Reading a nanobody interface on ATP synthase subunit epsilon

The target is the epsilon subunit of the F0F1 ATP synthase from Nitrosophilus, part of the enzyme that makes ATP. The binder is a nanobody, a single antibody domain that reaches its target mainly through three loops, CDR1, CDR2 and CDR3. Structures and binding verdicts alike are computed here; none comes from an experiment.

Target sequence: MKSLFDLIIISPTKKLIIKDIEFFRGEDESGTFGILAHHIEFLTILTRSIGIIKKDGKEQYIALNKGILRFNDNKLFITTREFIISDKLEMLKDIIDKKFKKIEEQEKVFRHNIQKLEKEFIKKVIKMEKELE

Starting binder sequence: QVQLQESGGGLVQAGGSLRLSCAVSGSSFSTYAMDWYRQAPGKQRELVASLLPGGTTIYADSVKGRFTITRDNAKNTVYLQMNSLKPEDTAVYYCHAQAALRKLGAPPEDYWGQGTQVTVSS

Modelled complex:
Amino acid sequence: MKSLFDLIIISPTKKLIIKDIEFFRGEDESGTFGILAHHIEFLTILTRSIGIIKKDGKEQYIALNKGILRFNDNKLFITTREFIISDKLEMLKDIIDKKFKKIEEQEKVFRHNIQKLEKEFIKKVIKMEKELE
Amino acid sequence: QVQLQESGGGLVQAGGSLRLSCAVSGSSFSTYAMDWYRQAPGKQRELVASLLPGGTTIYADSVKGRFTITRDNAKNTVYLQMNSLKPEDTAVYYCHAQAALRKLGAPPEDYWGQGTQVTVSS
């Protein structure tokens, strides 16, 4: 029996549901981590980084503009400012460096709101965790 | 093939309530995530609410506590109850259905309604 899990990715402008993935690799402040099926409950804050999704023996990359990752009940839930999936790693590196960095620089002009935005994302993840259970 | 038709939009005063409906035709209604998006003039379309197949609901922070998404599987209909409406809720509201991807790299299977205008006057 192959151990698989579902991935749900949400941003303010779009959502994607991917069934039966084999693993996810991501990055938080502590470094790179991996998620496999039936992983223990896990909650972390994602960096502006490129992750890996494996499904049906194939891998694709996902550019993530920070976010919150929660694994529970064999489902991986990601809430992010923006995400883009591609098999072209160099394209995603450009998006990270140019598009996502531009958004971050604009937010530095209004620096006082950054903490509120992160706190609001954390509150949303905690509320969604209670609703999923 | 899935078709979506919104109804229930209109003009309402700030503080009022409105209920949008989305009739879904075609098979497999229960397997789709059902969403409401909105787009105000000059702005990017944004996710307002999502109801996942397992019953999990997701709301944009700007509408949390005021809007409620529900579904009626017997009528193949999704609702958005909008309470305590504000002028900034003025937008075209779109119903959206999304199937989970079965193969990585395939185009997403999703369907859009034509939209219904909601206008909240001050």
């Amino acid at each position: 029996m192959k151990s698989l899990f579902d991935l749900i990715i949400i941003s303010p402008t779009k959502k994607l549901i991917i069934k039966d993935i084999e693993f996810f690799r991501g990055e938080d402040e502590s470094g790179t981590f991996g998620i496999l099926a039936h992983h223990i409950e896990f909650l972390t804050i994602l960096t502006r980084s490129i992750g890996i999704i494996k499904k049906d023996g194939k891998e694709q990359y996902i550019a993530l503009n920070k976010g919150i990752l929660r694994f529970n009940d064999n489902k991986l839930f990601i809430t992010t400012r923006e995400f883009i999936i591609s098999d072209k790693l160099e394209m995603l590196k450009d998006i990270i460096d140019k598009k996502f960095k531009k958004i971050e620089e604009q937010e530095k002009v209004f620096r006082h709101n950054i903490q509120k935005l992160e706190k609001e994302f954390i509150k949303k993840v905690i509320k969604m965790e209670k609703e999923l259970e | 093939q899935v078709q979506l038709q919104e109804s229930g939009g209109g003009l309402v005063q700030a503080g009022g309530s409105l209920r949008l409906s989305c009739a879904v035709s075609g098979s497999s209604f229960s397997t789709y995530a059902m969403d409401w998006y909105r787009q105000a003039p000059g702005k990017q379309r944004e996710l307002v609410a999502s109801l996942l197949p397992g019953g999990t609901t997701i709301y944009a922070d700007s509408v949390k506590g005021r809007f409620t998404i529900t579904r009626d599987n017997a009528k193949n209909t999704v609702y958005l109850q909008m309470n305590s409406l504000k002028p900034e809720d003025t937008a075209v509201y779109y119903c959206h259905a999304q199937a989970a991807l079965r193969k990585l790299g395939a185009p997403p299977e999703d369907y859009w309604g034509q939209g219904t205008q909601v206008t909240v006057s001050s």

Residues are numbered sequentially along each chain as shown. The starting binder is modelled against strands and loops of the target that mix greasy residues (I8, I10, L16, I17, I18, I53, F77) with lysines (K15, K19, K55, K75). In CDR1, the binder's D35 forms a salt bridge with the target's K15. In CDR2, S50 and L52 rest against K15, L52 also reaches I8, and I58 covers I10 and F77. In CDR3, Q98 hydrogen-bonds to K15 and to its backbone, L101 pairs backbone to backbone with I17, and L104 lies over I18, I53, K55 and Q60. From the framework, L47 makes a backbone pairing with the target's P12.

Each candidate below is built on the running best, the strongest predicted design up to that point.

1. Would A33Q strengthen how the binder is predicted to grip the target? No, it weakens the predicted grip severely, and the running best stays as it was. A33 is a small CDR1 residue that only grazes the target's K15 and I17. With Q33 the model no longer places the complex reliably, so no new contacts can be read. A likely reason is size: glutamine is much bulkier than alanine, and this spot seems to have little room to spare.

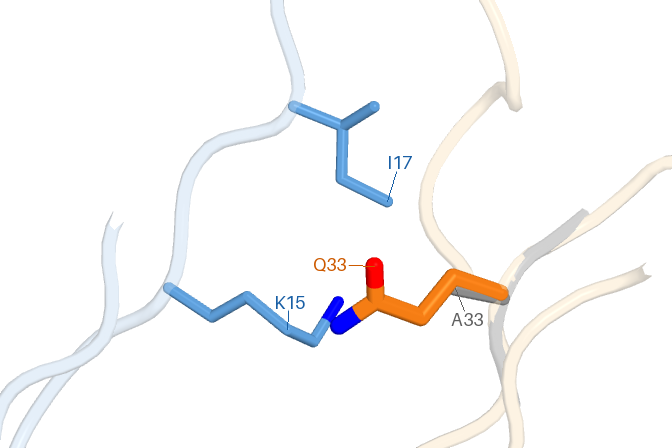
A33Q near the target's K15 and I17, with the old side chain in gray, the new one in orange and the target in blue; the variant is laid onto the earlier pose. Here and below, any dashes link polar atoms that lie close in one sampled model; the text goes by what most predictions agree on, which may be fewer bonds.

2. If G54W + A100P were the only differences from the running best, would predicted binding remain the same? No, it is expected to increase, and both substitutions are carried forward. G54, in CDR2, has no side chain and no steady contact; W54 lies against the target's I8 and K75. In CDR3, P100 keeps the contacts A100 had with I17 and K19. The broad aromatic surface gained at 54 is a plausible contributor, but the two changes came together, so neither can claim the result.

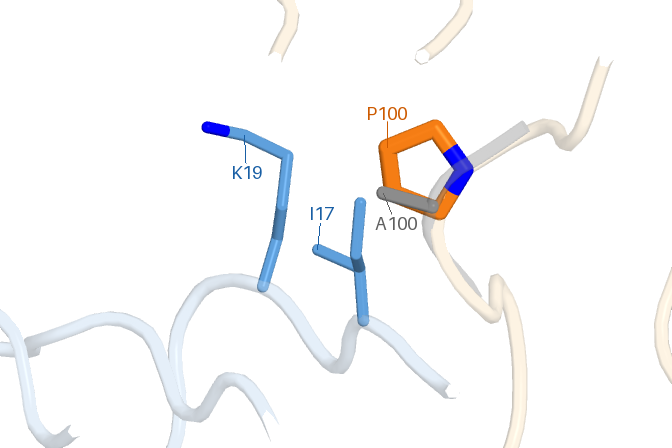
A100P beside the target's I17 and K19.

3. Would you keep the T56P + L104P variant or drop it? Drop it; predicted binding suffers. T56, at the edge of CDR2, had only a glancing contact with the target's F77, and P56 has no steady one. In CDR3, L104 covers I18, I53, K55 and Q60, while P104 holds all of these but I53. Proline is smaller than leucine, which may explain the lost contact, though the pair can't be separated.

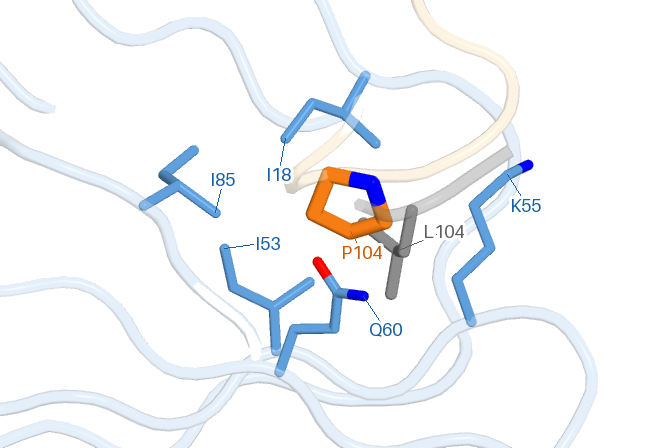
L104P near the target's I18, I53, K55, Q60 and I85, with the old binder laid onto the new pose.

4. Does W54G + Q98L make this a weaker binder of the target, as predicted? Yes, far weaker, so W54 and Q98 both stay. W54 was lying on the target's I8 and K75, and Q98, in CDR3, was hydrogen-bonding to K15 and to its backbone. The model finds no dependable arrangement for the new pair. Leucine's side chain can't hydrogen-bond and glycine has none to offer, so both substitutions plausibly cost something; their shares are unknown.

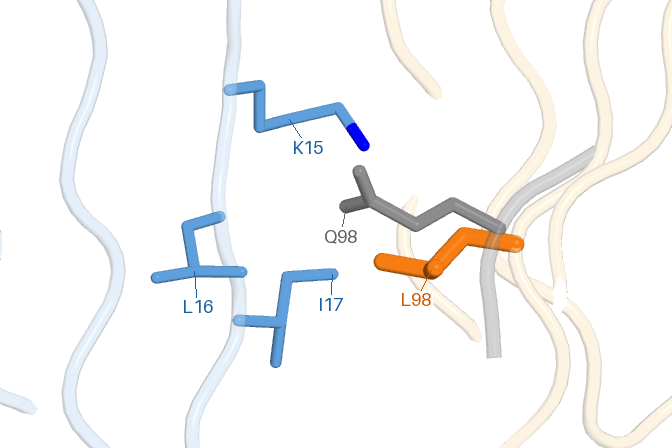
Q98L near the target's K15, L16 and I17, with the variant laid onto the earlier pose.

5. If S50E + Q98W were made, would you call the result a stronger or weaker predicted binder? Far weaker, and the running best is unchanged. S50 sits in CDR2 against the target's K15, the same lysine that Q98 hydrogen-bonds. An acid at 50 might look attractive beside a lysine, yet the complex is no longer modelled with confidence. One possible reason is that a large tryptophan can't stand in for the compact, polar glutamine, but E50 may share the blame.

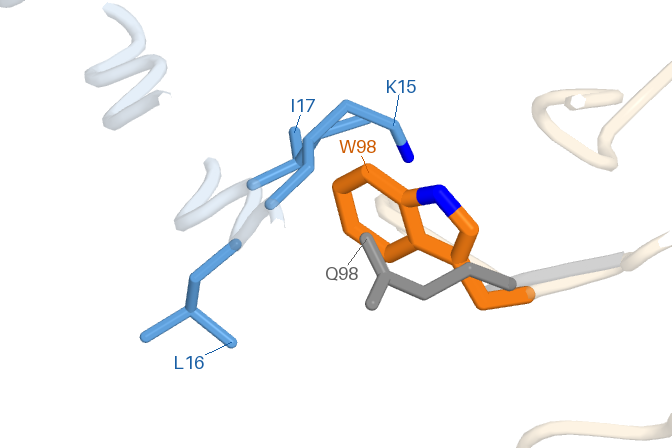
Q98W near the target's K15, L16 and I17, with the variant laid onto the earlier pose.

6. Would R102Y strengthen how the binder is predicted to grip the target? Yes, it strengthens predicted binding, and Y102 joins the running best. R102, in CDR3, only skimmed the target's K55 and D56. Y102 lies against K19, and its backbone hydrogen-bonds to K55. There is a price nearby: L104 loses I53, and G105 loses a backbone hydrogen bond to Q60. As this substitution was made alone, the gain belongs to it. A positive arginine probably sits poorly among lysines, where a neutral aromatic ring is easier to accommodate.

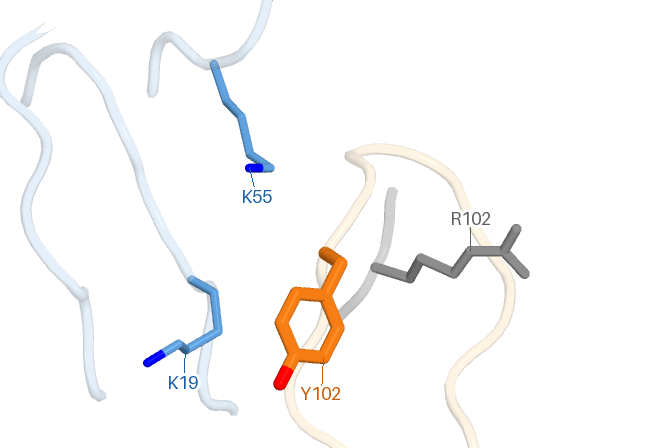
R102Y near the target's K19 and K55.

7. If S50V + W54Y were the only differences from the running best, would predicted binding remain the same? No, it is expected to decrease, so S50 and W54 remain. V50 still touches the target's K15. Y54 keeps I8 and K75 and gains a hydrogen bond to D6, but it loses the contact W54 had with I17. D35 and L104 even pick up contacts, with K15 and I53. The tally doesn't clearly explain the drop; tyrosine's smaller greasy surface is one possibility.

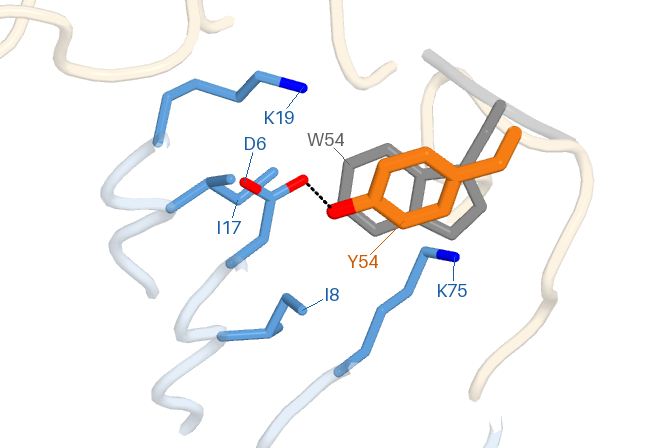
W54Y near the target's D6, I8, I17, K19 and K75.

8. Would you keep the I58F + L101I variant or drop it? Keep it; predicted binding improves, and both substitutions are carried forward. F58, in CDR2, still covers the target's I10. I101, in CDR3, still touches L16 and I18 and keeps its backbone pairing with I17 and K19. The only listed change is a loss, L52's contact with F77. The contacts therefore don't show where the gain comes from, or which substitution brings it.

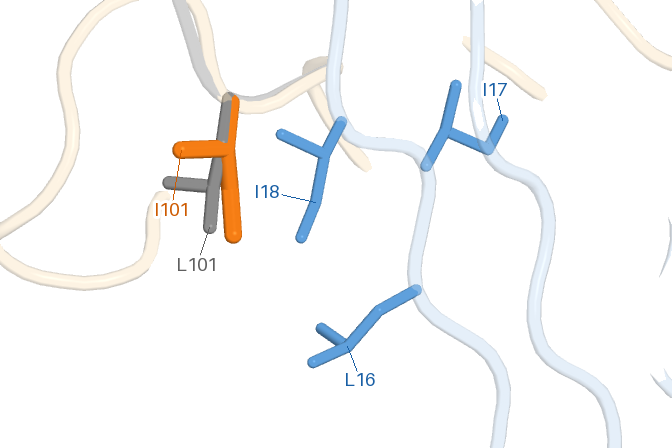
L101I near the target's L16, I17 and I18.

9. Does L52V + Y102R make this a weaker binder of the target, as predicted? Yes, far weaker, and neither change is kept. V52, in CDR2, holds the target's I17 but loses I8, as might be expected of a shorter side chain. R102 is modelled with the same contacts as Y102, to K19 and K55, and W54 gains D6. So large a fall isn't accounted for by these contacts, although returning a positive charge beside two lysines may matter.

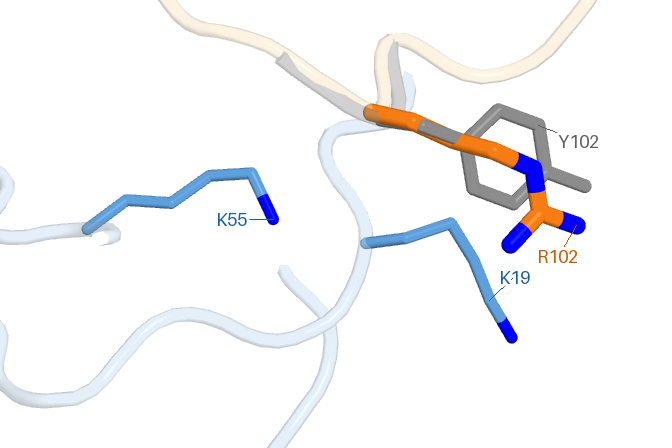
Y102R near the target's K19 and K55.

10. If I101L + Y102R were made, would you call the result a stronger or weaker predicted binder? Weaker, so I101 and Y102 stay. L101 keeps the target's I18 and the backbone pairing with I17, but loses L16 and the pairing with K19. R102 now only skims K55 and D56. New contacts from Y37 to K14, W54 to F77 and L104 to I53 don't make up for it. The positive charge near K55 is again a reasonable suspect, though I101L changed too.

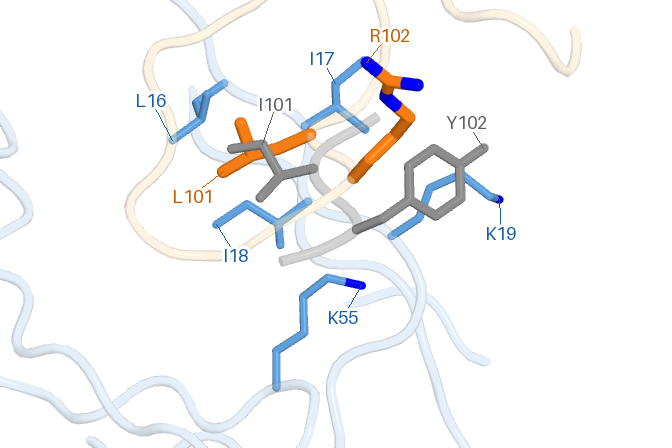
I101L and Y102R near the target's L16, I17, I18, K19 and K55.

11. Would F29V strengthen how the binder is predicted to grip the target? No, predicted binding stays roughly where it was, and F29 is retained for now. This CDR1 residue has no steady target contact as phenylalanine or as valine. P108, in CDR3, gains a contact with the target's L16, without a visible benefit. A residue this far from the target probably has little direct say in binding.

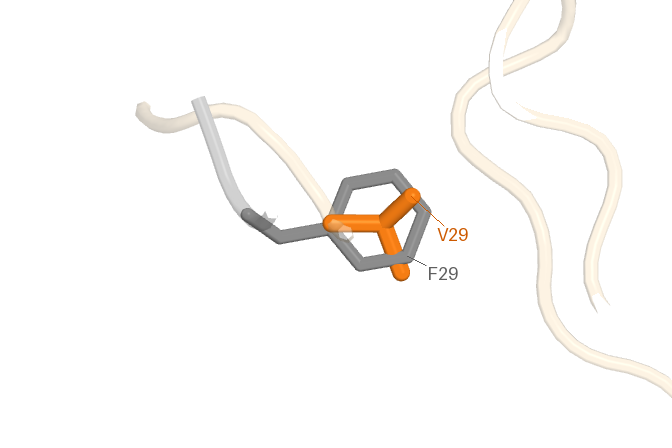
F29V, with the old binder laid onto the new pose; no target residue is close enough to be drawn.

12. If P53L + T56F + P100N + I101L were the only differences from the running best, would predicted binding remain the same? No, it is expected to fall sharply, and all four are dropped. In CDR2, P53 and T56 only graze the target's I17 and F77. In CDR3, P100 covers I17 and K19, while I101 touches L16 and I18 and pairs with I17 and K19. The model can't settle on a position for the new complex. Putting polar asparagine where proline met I17 may hurt, but four simultaneous changes leave the cause open.

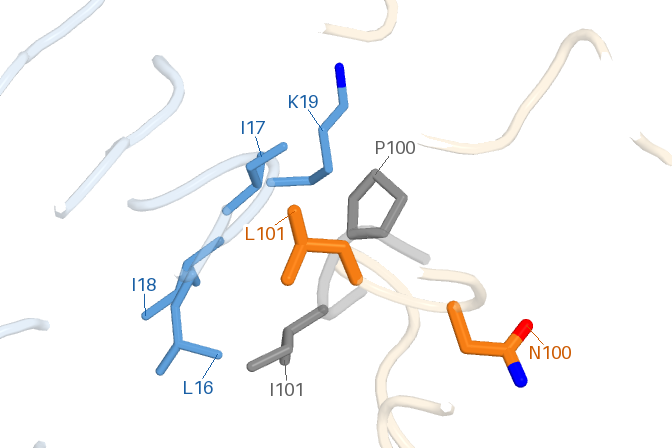
P100N and I101L near the target's L16, I17, I18 and K19, with the variant laid onto the earlier pose.

13. Would you keep the Q98W + I101M variant or drop it? Drop it; predicted binding suffers badly. Q98 supplies the hydrogen bonds to the target's K15 and its backbone, and I101 touches L16 and I18 while pairing with I17 and K19. With both replaced, the modelled pose is unreliable. Tryptophan is far larger than glutamine and can't easily take over its polar role, though M101 may add to the damage.

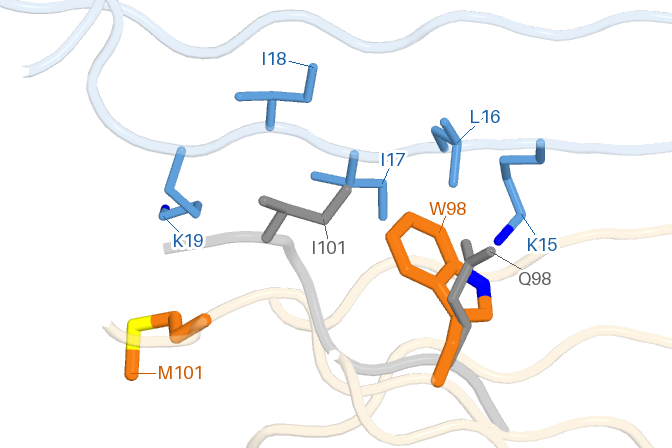
Q98W and I101M near the target's K15, L16, I17, I18 and K19, with the variant laid onto the earlier pose.

14. Does W54M + Q98Y make this a weaker binder of the target, as predicted? Yes, far weaker, and the running best holds. W54 had been covering the target's I8, I17 and K75, and Q98 had been bonded to K15. No trustworthy pose emerges for M54 and Y98. Tyrosine is polar at its tip, but it is bulkier than glutamine, so size may be the trouble at 98; methionine also gives up the aromatic ring at 54.

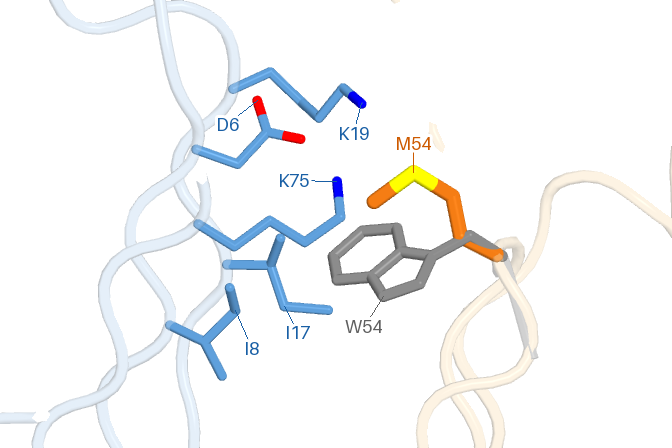
W54M near the target's D6, I8, I17, K19 and K75, with the variant laid onto the earlier pose.

15. If Q98W + K103Q were made, would you call the result a stronger or weaker predicted binder? Far weaker, so both original residues stay. K103, in CDR3, merely brushes the target's K55 and D56, whereas Q98 holds K15 through hydrogen bonds. Confidence in the modelled complex is lost again. Since K103 had so little contact to lose, the replacement of Q98 is the likelier cause, but this pair doesn't prove it.

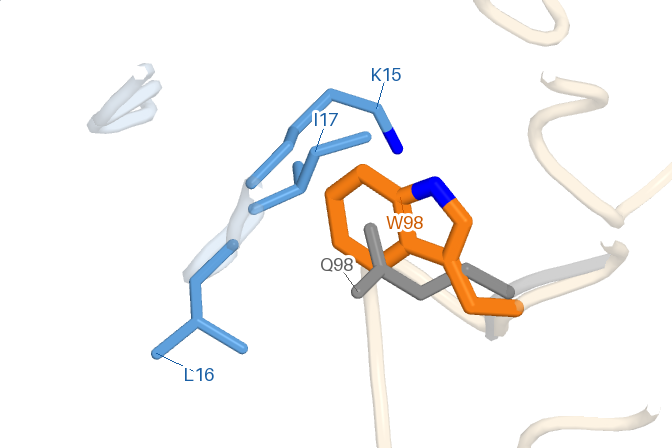
Q98W near the target's K15, L16 and I17, with the variant laid onto the earlier pose.

16. Would W54G + P100A strengthen how the binder is predicted to grip the target? No, it weakens the predicted grip, and W54 and P100 remain. G54 loses the steady contacts with the target's I8, I17 and K75. A100 still touches I17 and K19, just as P100 did. L104 gains I53 and P108 gains L16, yet the design still falls behind. The missing aromatic surface at 54 is the most visible loss, though A100 can't be cleared.

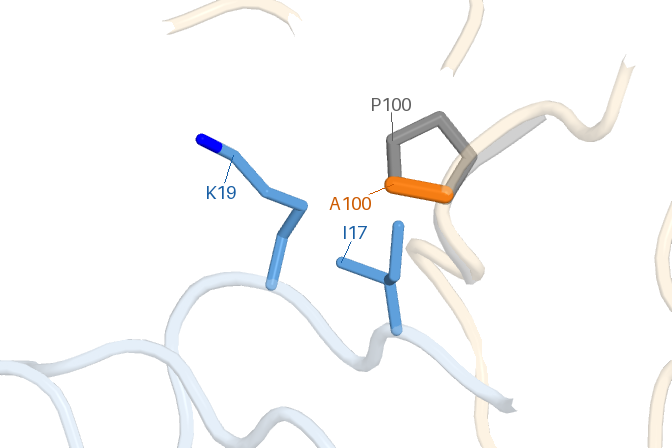
P100A near the target's I17 and K19.

17. If F29V + A33S + L52F + K103T were the only differences from the running best, would predicted binding remain the same? No, it is expected to increase, and all four are carried forward. In CDR1, S33 hydrogen-bonds to the target's K15, which A33 only grazed. In CDR2, F52 spans I8, K15, I17 and F77, where L52 reached I8 and I17. T103 still only brushes K55, V29 remains clear of the target, and P108 gains L16. A small polar group at 33 and a larger aromatic one at 52 fit the gain, but the four weren't separated.

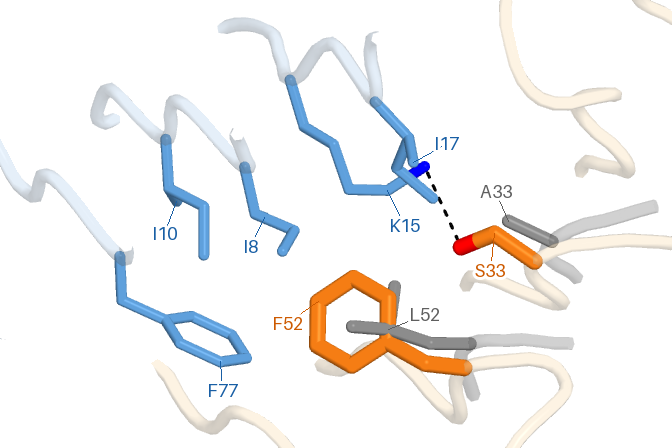
A33S and L52F near the target's I8, I10, K15, I17 and F77.

This last candidate is the overall best, and it is predicted to bind far better than the starting design. It carries F29V, A33S, L52F, G54W, I58F, A100P, L101I, R102Y and K103T.

Final binder sequence: QVQLQESGGGLVQAGGSLRLSCAVSGSSVSTYSMDWYRQAPGKQRELVASLFPWGTTFYADSVKGRFTITRDNAKNTVYLQMNSLKPEDTAVYYCHAQAPIYTLGAPPEDYWGQGTQVTVSS

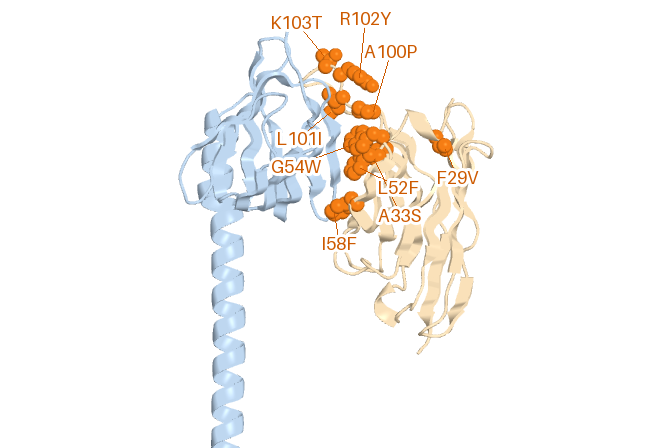
The whole final complex, with the target in pale blue, the binder in pale orange and the side chains that differ from the start as orange spheres.

What does this target want from a binder, as far as the predictions can say? At its center they favor compact, polar side chains around K15. Q98 bonds to that lysine, and every candidate replacing it with leucine, tryptophan or tyrosine fell far behind, though always with a second substitution. D35 keeps its salt bridge with K15 throughout. Position 33 appears to need something small: glutamine alone was very costly, while serine arrived with an improvement.

Around that center, the predictions favor broad aromatic cover over the greasy strands. Tryptophan at 54 lies over I8, I17, K75 and F77 in the final model, and glycine, tyrosine and methionine there all came with losses. At 52, phenylalanine came with a gain and valine with a large loss. In CDR3, I101 lies along L16 and I18 while its backbone pairs with I17 and K19; leucine, methionine and asparagine nearby, at 101 or 100, appeared only in losing combinations once I101 and P100 were in place.

Beside K19 and K55, a neutral tyrosine at 102 is the best-supported choice, since it helped on its own and both candidates that restored arginine lost ground. The predictions therefore advise against extra positive charge near these lysines, bulk at 33, and giving up Q98 or the aromatic surface at 54. Position 29, away from the interface, matters little by itself.